The target was a nucleotide-binding protein of the UspA universal stress family from Paludibacterium. Its binding site ran along a largely hydrophobic strand near the C-terminus, flanked by helices and loops.

Target sequence: MYQRIFVPVDNSEASFLALTEACKLAKVSGGQLRIVHVANMNQPGWGNTDFVPDTDMQQVADEQSEILLQAKQLAQSFDVESECKVIKNWVDKIPLALAEDAKAWQADLIVMNTHGWSGLKRLLLGSVAEGLLRAVTIPTLLIRATDDR

Starting minibinder, 82 residues: SSSSSSSSESLEEAREIAKILAKAYGISEIEFSVDDDGNLVVYNLKDDEGKDIEMFFFINKSPALVFPPKNSKKKYVWKPDQ

This is the structural model for those sequences.
């Protein structure tokens, strides 16, 4: 049980808390992680009212590299085998991109947070988590870590 | 042939998950609830800083079910000898 654990991450503390809990599970199960970050290449607001310089695109690319580097280092600190991937999402919804990658990798558990994707403080799921739950049959663990209860 | 209820199968699966969680967190008891679709809510876990975390396992989702309510209908406590 839980040999191939799929973990979406972004630059939020909530996603890294979820990753920490996934590491704890993998350590007990003897499983491995696939840590993914979706880069949304379709950025609204650019090219209509504001110029976005090339330095902003480079800064986004550097941030994505740091996210996965930190995620890999966290998994290594638990002695948990992991692999990392950036998924480039040009036109599709983030949940579908995650669902396809998790299925292709044959994940048996998906672990993610309920915050960071929606910005809500409540139990409500964000659009990413909701969309992913609709797109897969893989068991999914959502973690709510809250300071504001 | 007799059909086993989905509640019975879901509770058995929840107890297996609770066993894994107890090992992962080094604790002897897991408090959880199971909804009508067999989805699991786990309480009384804390992160490394001692802050509360809640876990929502979506195992047997209904095609129409989007999100279970926070207040699950039945509450259970798992212990090692159960």
């Amino acid at each position: 049980m839980y040999q191939r654990i799929f973990v979406p991450v972004d630059n939020s503390e909530a996603s890294f808390l979820a990753l920490t809990e996934a590491c704890k599970l993998a350590k007990v199960s003897g499983g491995q992680l696939r840590i993914v970050h979706v880069a949304n290449m379709n950025q609204p607001g650019w090219g209509n009212t504001d110029f976005v310089p090339d330095t902003d695109m480079q800064q986004v690319a550097d941030e994505q590299s740091e996210i996965l580097l930190q995620a890999k280092q966290l998994a290594q600190s638990f002695d948990v085998e992991s692999e990392c991937k950036v998924i480039k999402n040009w036109v599709d919804k983030i949940p579908l991109a995650l669902a396809e990658d998790a299925k292709a990798w044959q994940a048996d558990l998906i672990v993610m947070n309920t915050h960071g994707w929606s910005g809500l403080k409540r139990l409500l799921l964000g659009s990413v988590a909701e969309g992913l739950l609709r797109a897969v049959t893989i068991p999914t663990l959502l973690i709510r870590a809250t300071d504001d209860r | 042939s007799s059909s086993s209820s989905s509640s019975s199968e879901s509770l058995e699966e929840a107890r297996e998950i609770a066993k894994i969680l107890a090992k992962a967190y080094g604790i002897s008891e897991i408090e959880f609830s199971v909804d009508d679709d067999g989805n699991l809510v786990v309480y009384n876990l804390k992160d490394d800083e001692g802050k509360d975390i809640e876990m929502f396992f979506f195992i047997n989702k209904s095609p129409a079910l989007v999100f279970p309510p926070k207040n699950s209908k039945k509450k259970y406590v798992w212990k090692p000898d159960q």

All structures and binding effects described here came from computation rather than experiment. At the start, the binder's third strand paired with the target strand from Thr140 to Arg144, while its first helix lay against the target's Glu21, Lys24 and Val28. Below, residues are the binder's unless assigned to the target.

The first trial changed the binder by K23E/A24G/F56L. What followed for predicted binding was severe impairment, and no reliable pose remained. Lys23 and Ala24 had touched the target's Val28 and Lys24, and Phe56 its Leu123 and Leu142. Glycine tends to destabilize helices and leucine covers less surface than phenylalanine, so both contact regions may have suffered.

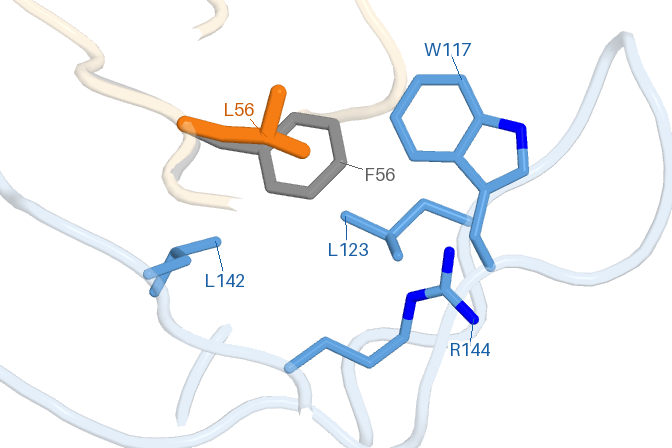
F56L, with the old side chain gray, the new one orange, and the target's Trp117, Leu123, Leu142 and Arg144 blue. Here and below, any dashes link polar atoms that lie close in one sampled model; some don't hold up in repeat predictions, and the text doesn't count them.

In the calculations, F56L/F57P/P80D appeared to compromise binding badly, again leaving the pose uncertain. Phe57 had rested against the target's Leu141. Proline lacks a backbone NH and fits poorly within a strand, so it plausibly disrupted the pairing. Pro80 had no lasting contact.

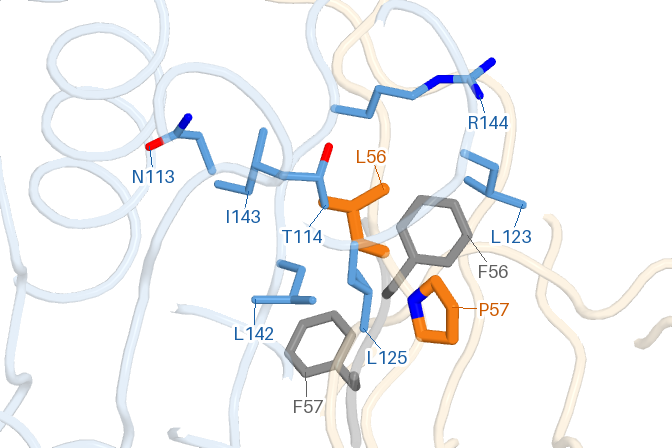
F56L/F57P laid onto the earlier pose, near the target's Leu123, Leu142 and Ile143.

The next entry, D47K/E54I/K70I, was a predicted regression from the running best, still the starting design. Ile54 kept the backbone hydrogen bond to the target's Arg144 and touched its Thr146, but could not form glutamate's salt bridge to that arginine. Asp48 also lost its bridge to the target's Lys24. Positions 47 and 70 made little or no contact.

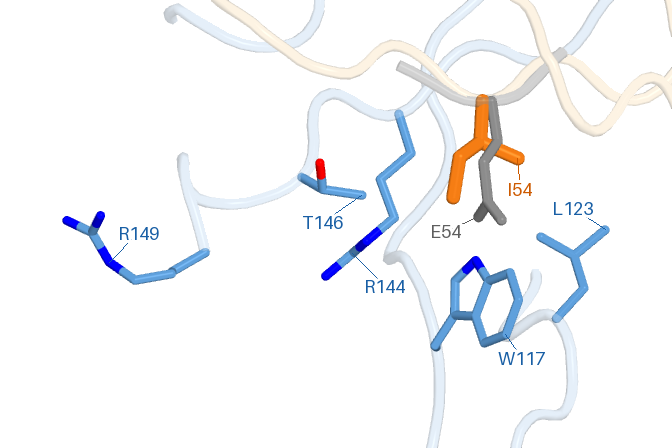
E54I beside the target's Arg144 and Thr146.

Modeling suggested that, upon A64G/K70A, the binder gained affinity, and this became the running best. Gly64 formed a backbone hydrogen bond with the target's Arg134, which alanine had not, perhaps because glycine let the loop bend closer. Position 70 stayed out of contact, while Leu21 reached the target's Leu25 and Phe57 its Leu109 and Pro139.

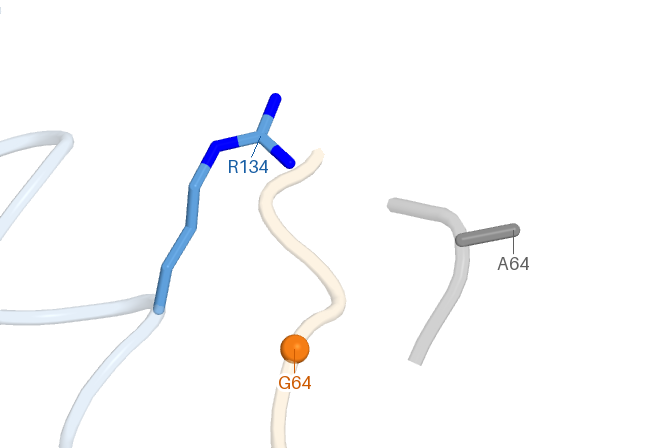
A64G near the target's Arg134, with the old binder laid onto the new pose.

The sequence containing D48K/N60Y/P63L was predicted to bind far more loosely, without a dependable pose. Asp48 had paired with the target's Lys24, which a lysine would be expected to repel. Asn60 had hydrogen-bonded to the target backbone at Leu133, Val136 and Ile138, an arrangement tyrosine was unlikely to reproduce. Pro63 had leaned on the target's Thr137.

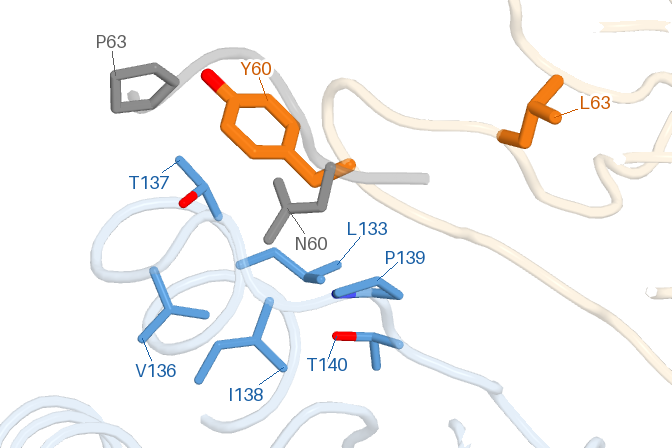
N60Y/P63L beside the target's Leu133, Val136, Thr137 and Ile138.

Computed affinity following L21G/K61M/P69M turned out much lower, and the binder could not be placed with confidence. Lys61 had only grazed the target and Pro69 had no stable contact. Leu21, however, had met the target's Leu25, and glycine there removed a hydrophobic side chain while probably weakening the helix.

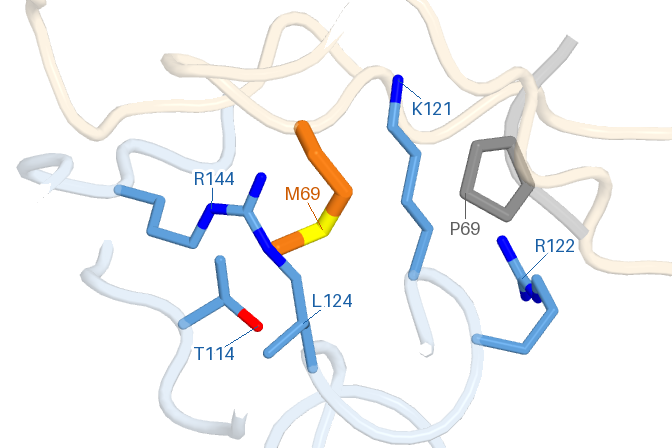
P69M laid onto the earlier pose, near the target's Lys121, Arg122 and Leu124.

The binder was next changed by N60F/V66A, and the predicted result was impairment. Phe60 kept none of asparagine's hydrogen bonds and found no lasting contact in exchange. Ala66 lost valine's contacts with the target's Leu133 and Arg134. Either loss could have loosened the loop's hold.

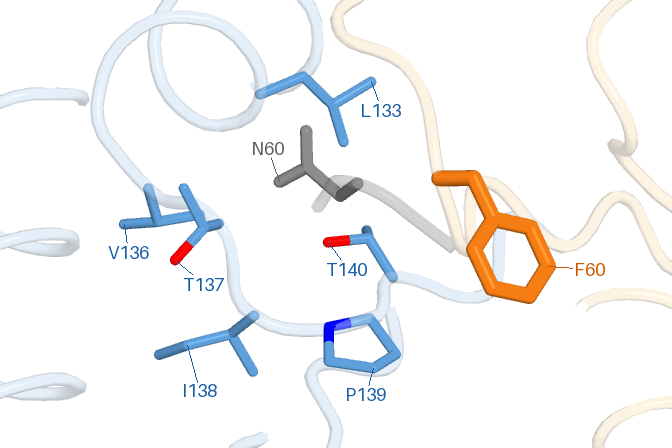
N60F near the target's Leu133, Val136 and Ile138.

According to the model, L21F/F58L appeared to compromise binding heavily. Phe21 kept contact with the target's Leu25 and added its Leu141. Leu58 still touched the target's Leu133 and Leu142 but no longer reached its Leu125, and nearby Asn60 lost part of its hydrogen bonding. This hydrophobic patch may need the full aromatic ring, although crowding by Phe21 could not be excluded.

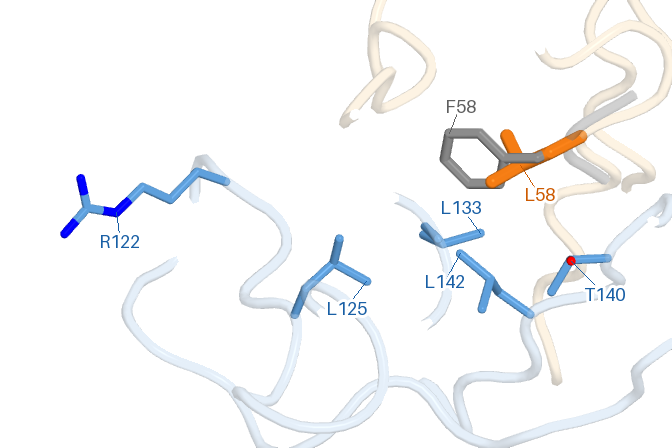
F58L among the target's Leu125, Leu133 and Leu142.

The entry M55E/P68Y was a steep predicted regression, with no trustworthy pose. Met55 had lain against the target's Leu141, Ile143 and Glu21. Glutamate would put a negative charge between hydrophobic side chains and beside another acid, a likely source of trouble. Pro68 had not engaged the target.

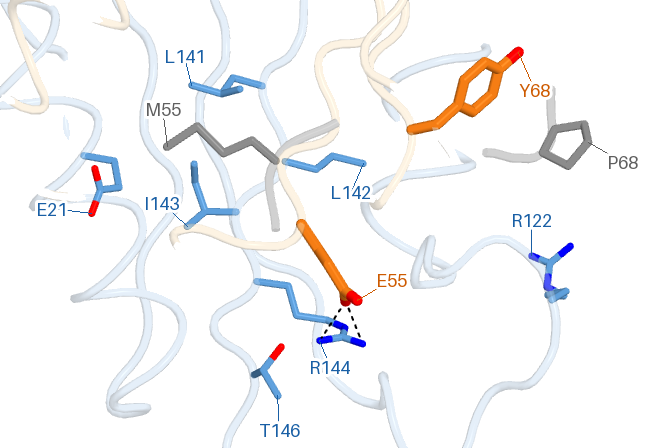
M55E/P68Y with the target's Glu21, Arg122, Leu141 and Ile143.

Modeling suggested that, upon I53R/S62R, the binder lost affinity. Arg53 traded isoleucine's contact with the target's Leu17 for a salt bridge to its Glu21, while Arg62 held no contact. Leu21 and Met55 also lost some packing. The new charge pair apparently did not repay these losses.

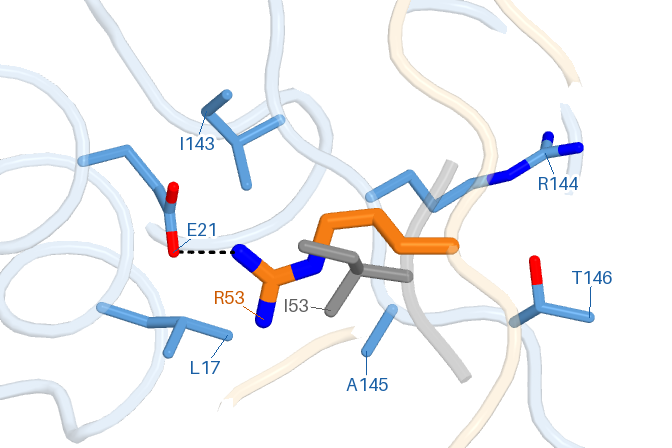
I53R near the target's Leu17 and Glu21.

The sequence containing Y25N/N60I/F67Q was expected to bind more loosely. Asn25 preserved the hydrogen bond to the target's Glu21 but lost the ring's packing against that residue and the target's Lys24. Ile60 touched the target's Leu133 and Thr137 yet, like phenylalanine, could not replace asparagine's hydrogen bonds. Position 67 was out of contact before and after.

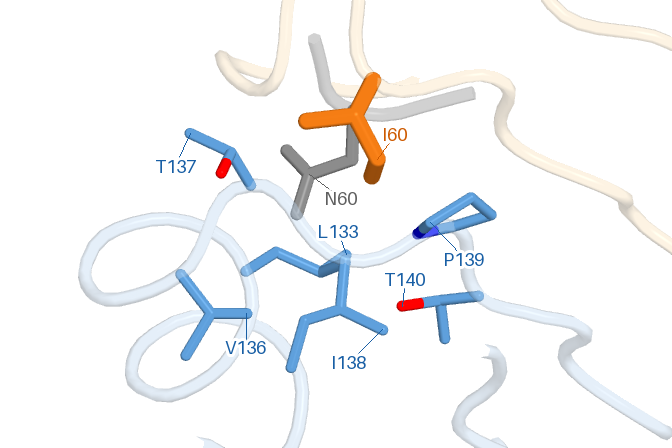
N60I beside the target's Leu133, Val136, Thr137 and Ile138.

Predicted affinity following E13K/D52I turned out higher, and both changes were carried forward. Lys13 made no lasting contact, and Ile52 kept the backbone hydrogen bonds that aspartate had made to the target's Thr146, so these contacts did not explain the gain. Isoleucine suits strands, and removing an acid near the target's Asp148 may have helped. Elsewhere, Leu65 gained contacts while Leu21 and Phe57 lost some.

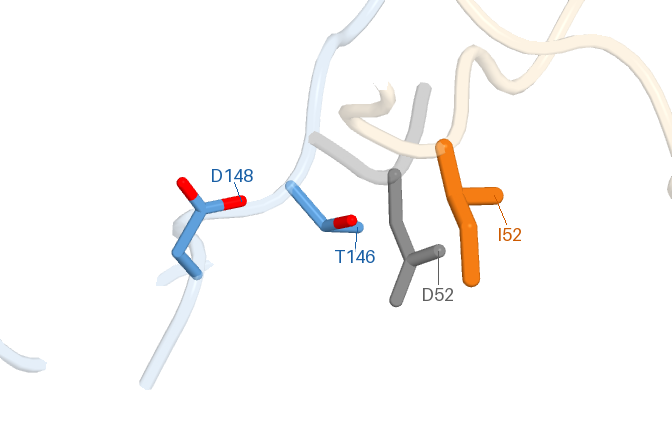
D52I next to the target's Thr146 and Asp148.

The binder was then changed by V42E/M55I/P63E. What followed was a predicted enhancement, giving a new running best. Ile55 retained methionine's contacts with the target's Leu141 and Ile143 but no longer touched its Glu21; a branched, strand-favoring hydrophobe plausibly suited this spot. Glu42 and Glu63 made little or no contact. In the helix, Ile17 reached the target's Tyr2 and Ile20 its Leu25 and Val28, though Ala24 and Tyr25 lost some packing. No single change could be credited.

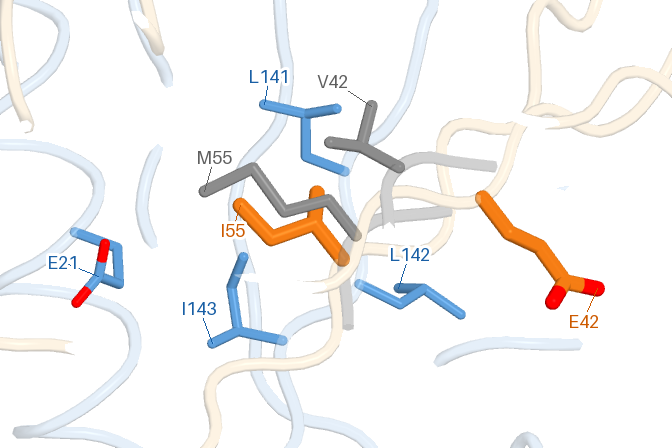
M55I/V42E with the target's Glu21, Leu141 and Ile143.

In the calculations, I17L/E54Q appeared roughly neutral for binding and was not kept. Leu17 held the target's Leu141 but lost its Tyr2. Gln54 replaced the salt bridge to the target's Arg144 with a hydrogen bond, suggesting that a polar partner could serve here where isoleucine had not.

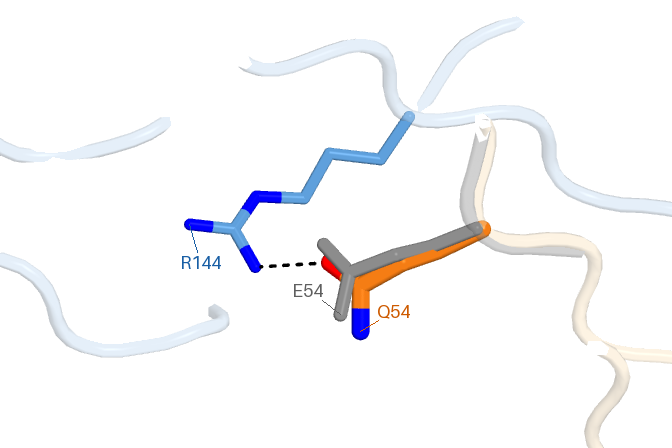
E54Q beside the target's Arg144.

The entry F56S/F57I/P80K was a predicted regression from the running best. Ser56 kept the backbone bond to the target's Leu142 but shed the ring's contacts with that residue and the target's Leu123 and Arg144. Ile57 touched the target's Leu141 but not its Pro139, and position 80 stayed out of contact. Strand pairing seemed to need side-chain packing to support it.

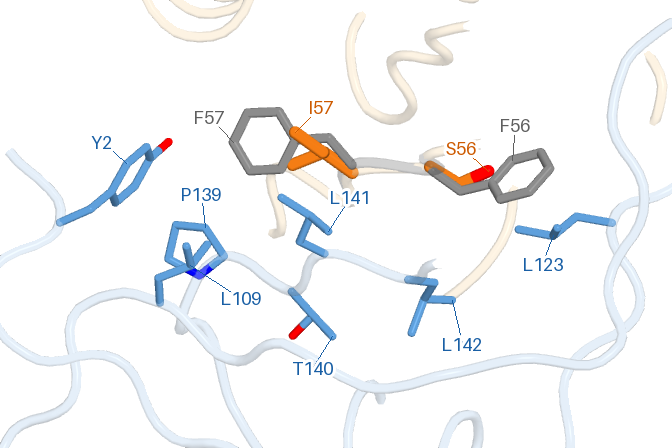
F56S/F57I near the target's Leu123, Pro139, Leu141 and Leu142.

Modeling suggested that, upon E54Q/F57I, the binder lost a great deal of affinity. Gln54 again hydrogen-bonded to the target's Arg144, Ile57 again missed its Pro139, and Phe56 slipped from its Leu142 and Arg144. Since E54Q had been tolerated alongside I17L, suspicion fell on F57I or on the combination. The contacts did not explain why this fared worse than the preceding trial.

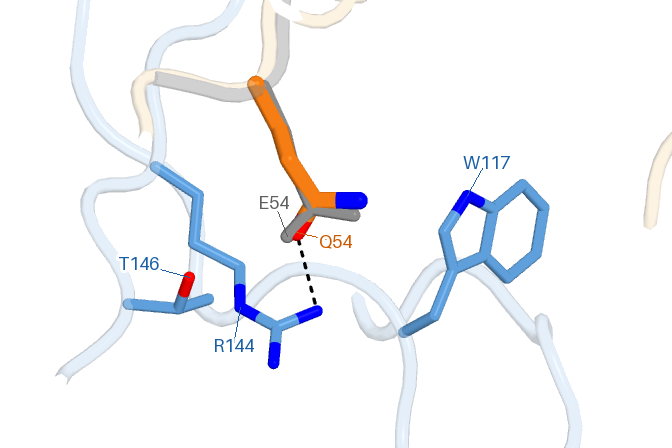
E54Q with the target's Trp117, Arg144 and Thr146.

The best design overall combined A64G/K70A, E13K/D52I and V42E/M55I/P63E. It had a confidently modeled interface and was predicted to bind far better than the start.

Final sequence: SSSSSSSSESLEKAREIAKILAKAYGISEIEFSVDDDGNLVEYNLKDDEGKIIEIFFFINKSEGLVFPPANSKKKYVWKPDQ

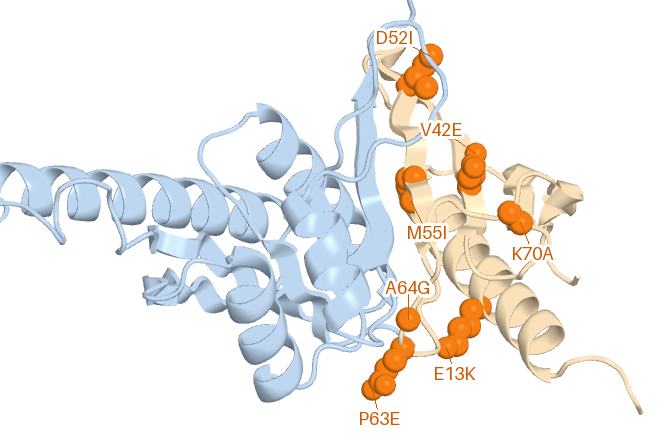
The final complex, with the target pale blue, the binder pale orange, and side chains differing from the start as orange spheres.

For this target, the predictions favored a binder strand paired with target residues Thr140 to Thr146 and lined with hydrophobic side chains. Isoleucine suited positions 52, 53 and 55, the last facing the target's Leu141 and Ile143. Phenylalanines at 56, 57 and 58 covered the target's Leu123, Leu125, Leu133, Pro139, Leu141 and Leu142. Position 54 favored glutamate opposite the target's Arg144, with glutamine an uncertain substitute, and position 60 favored asparagine for hydrogen bonding to the target backbone. The helix contributed hydrophobic residues at 17, 20 and 21 around the target's Tyr2, Leu25 and Val28, plus Tyr25 bonded to its Glu21.

Because changes always came in groups, the warnings remain inferences. The predictions argued against shrinking the phenylalanines, putting charge at 53 or 55, replacing Asn60 with a bulky or hydrophobic residue, and introducing proline into the paired strand or glycine into the helix.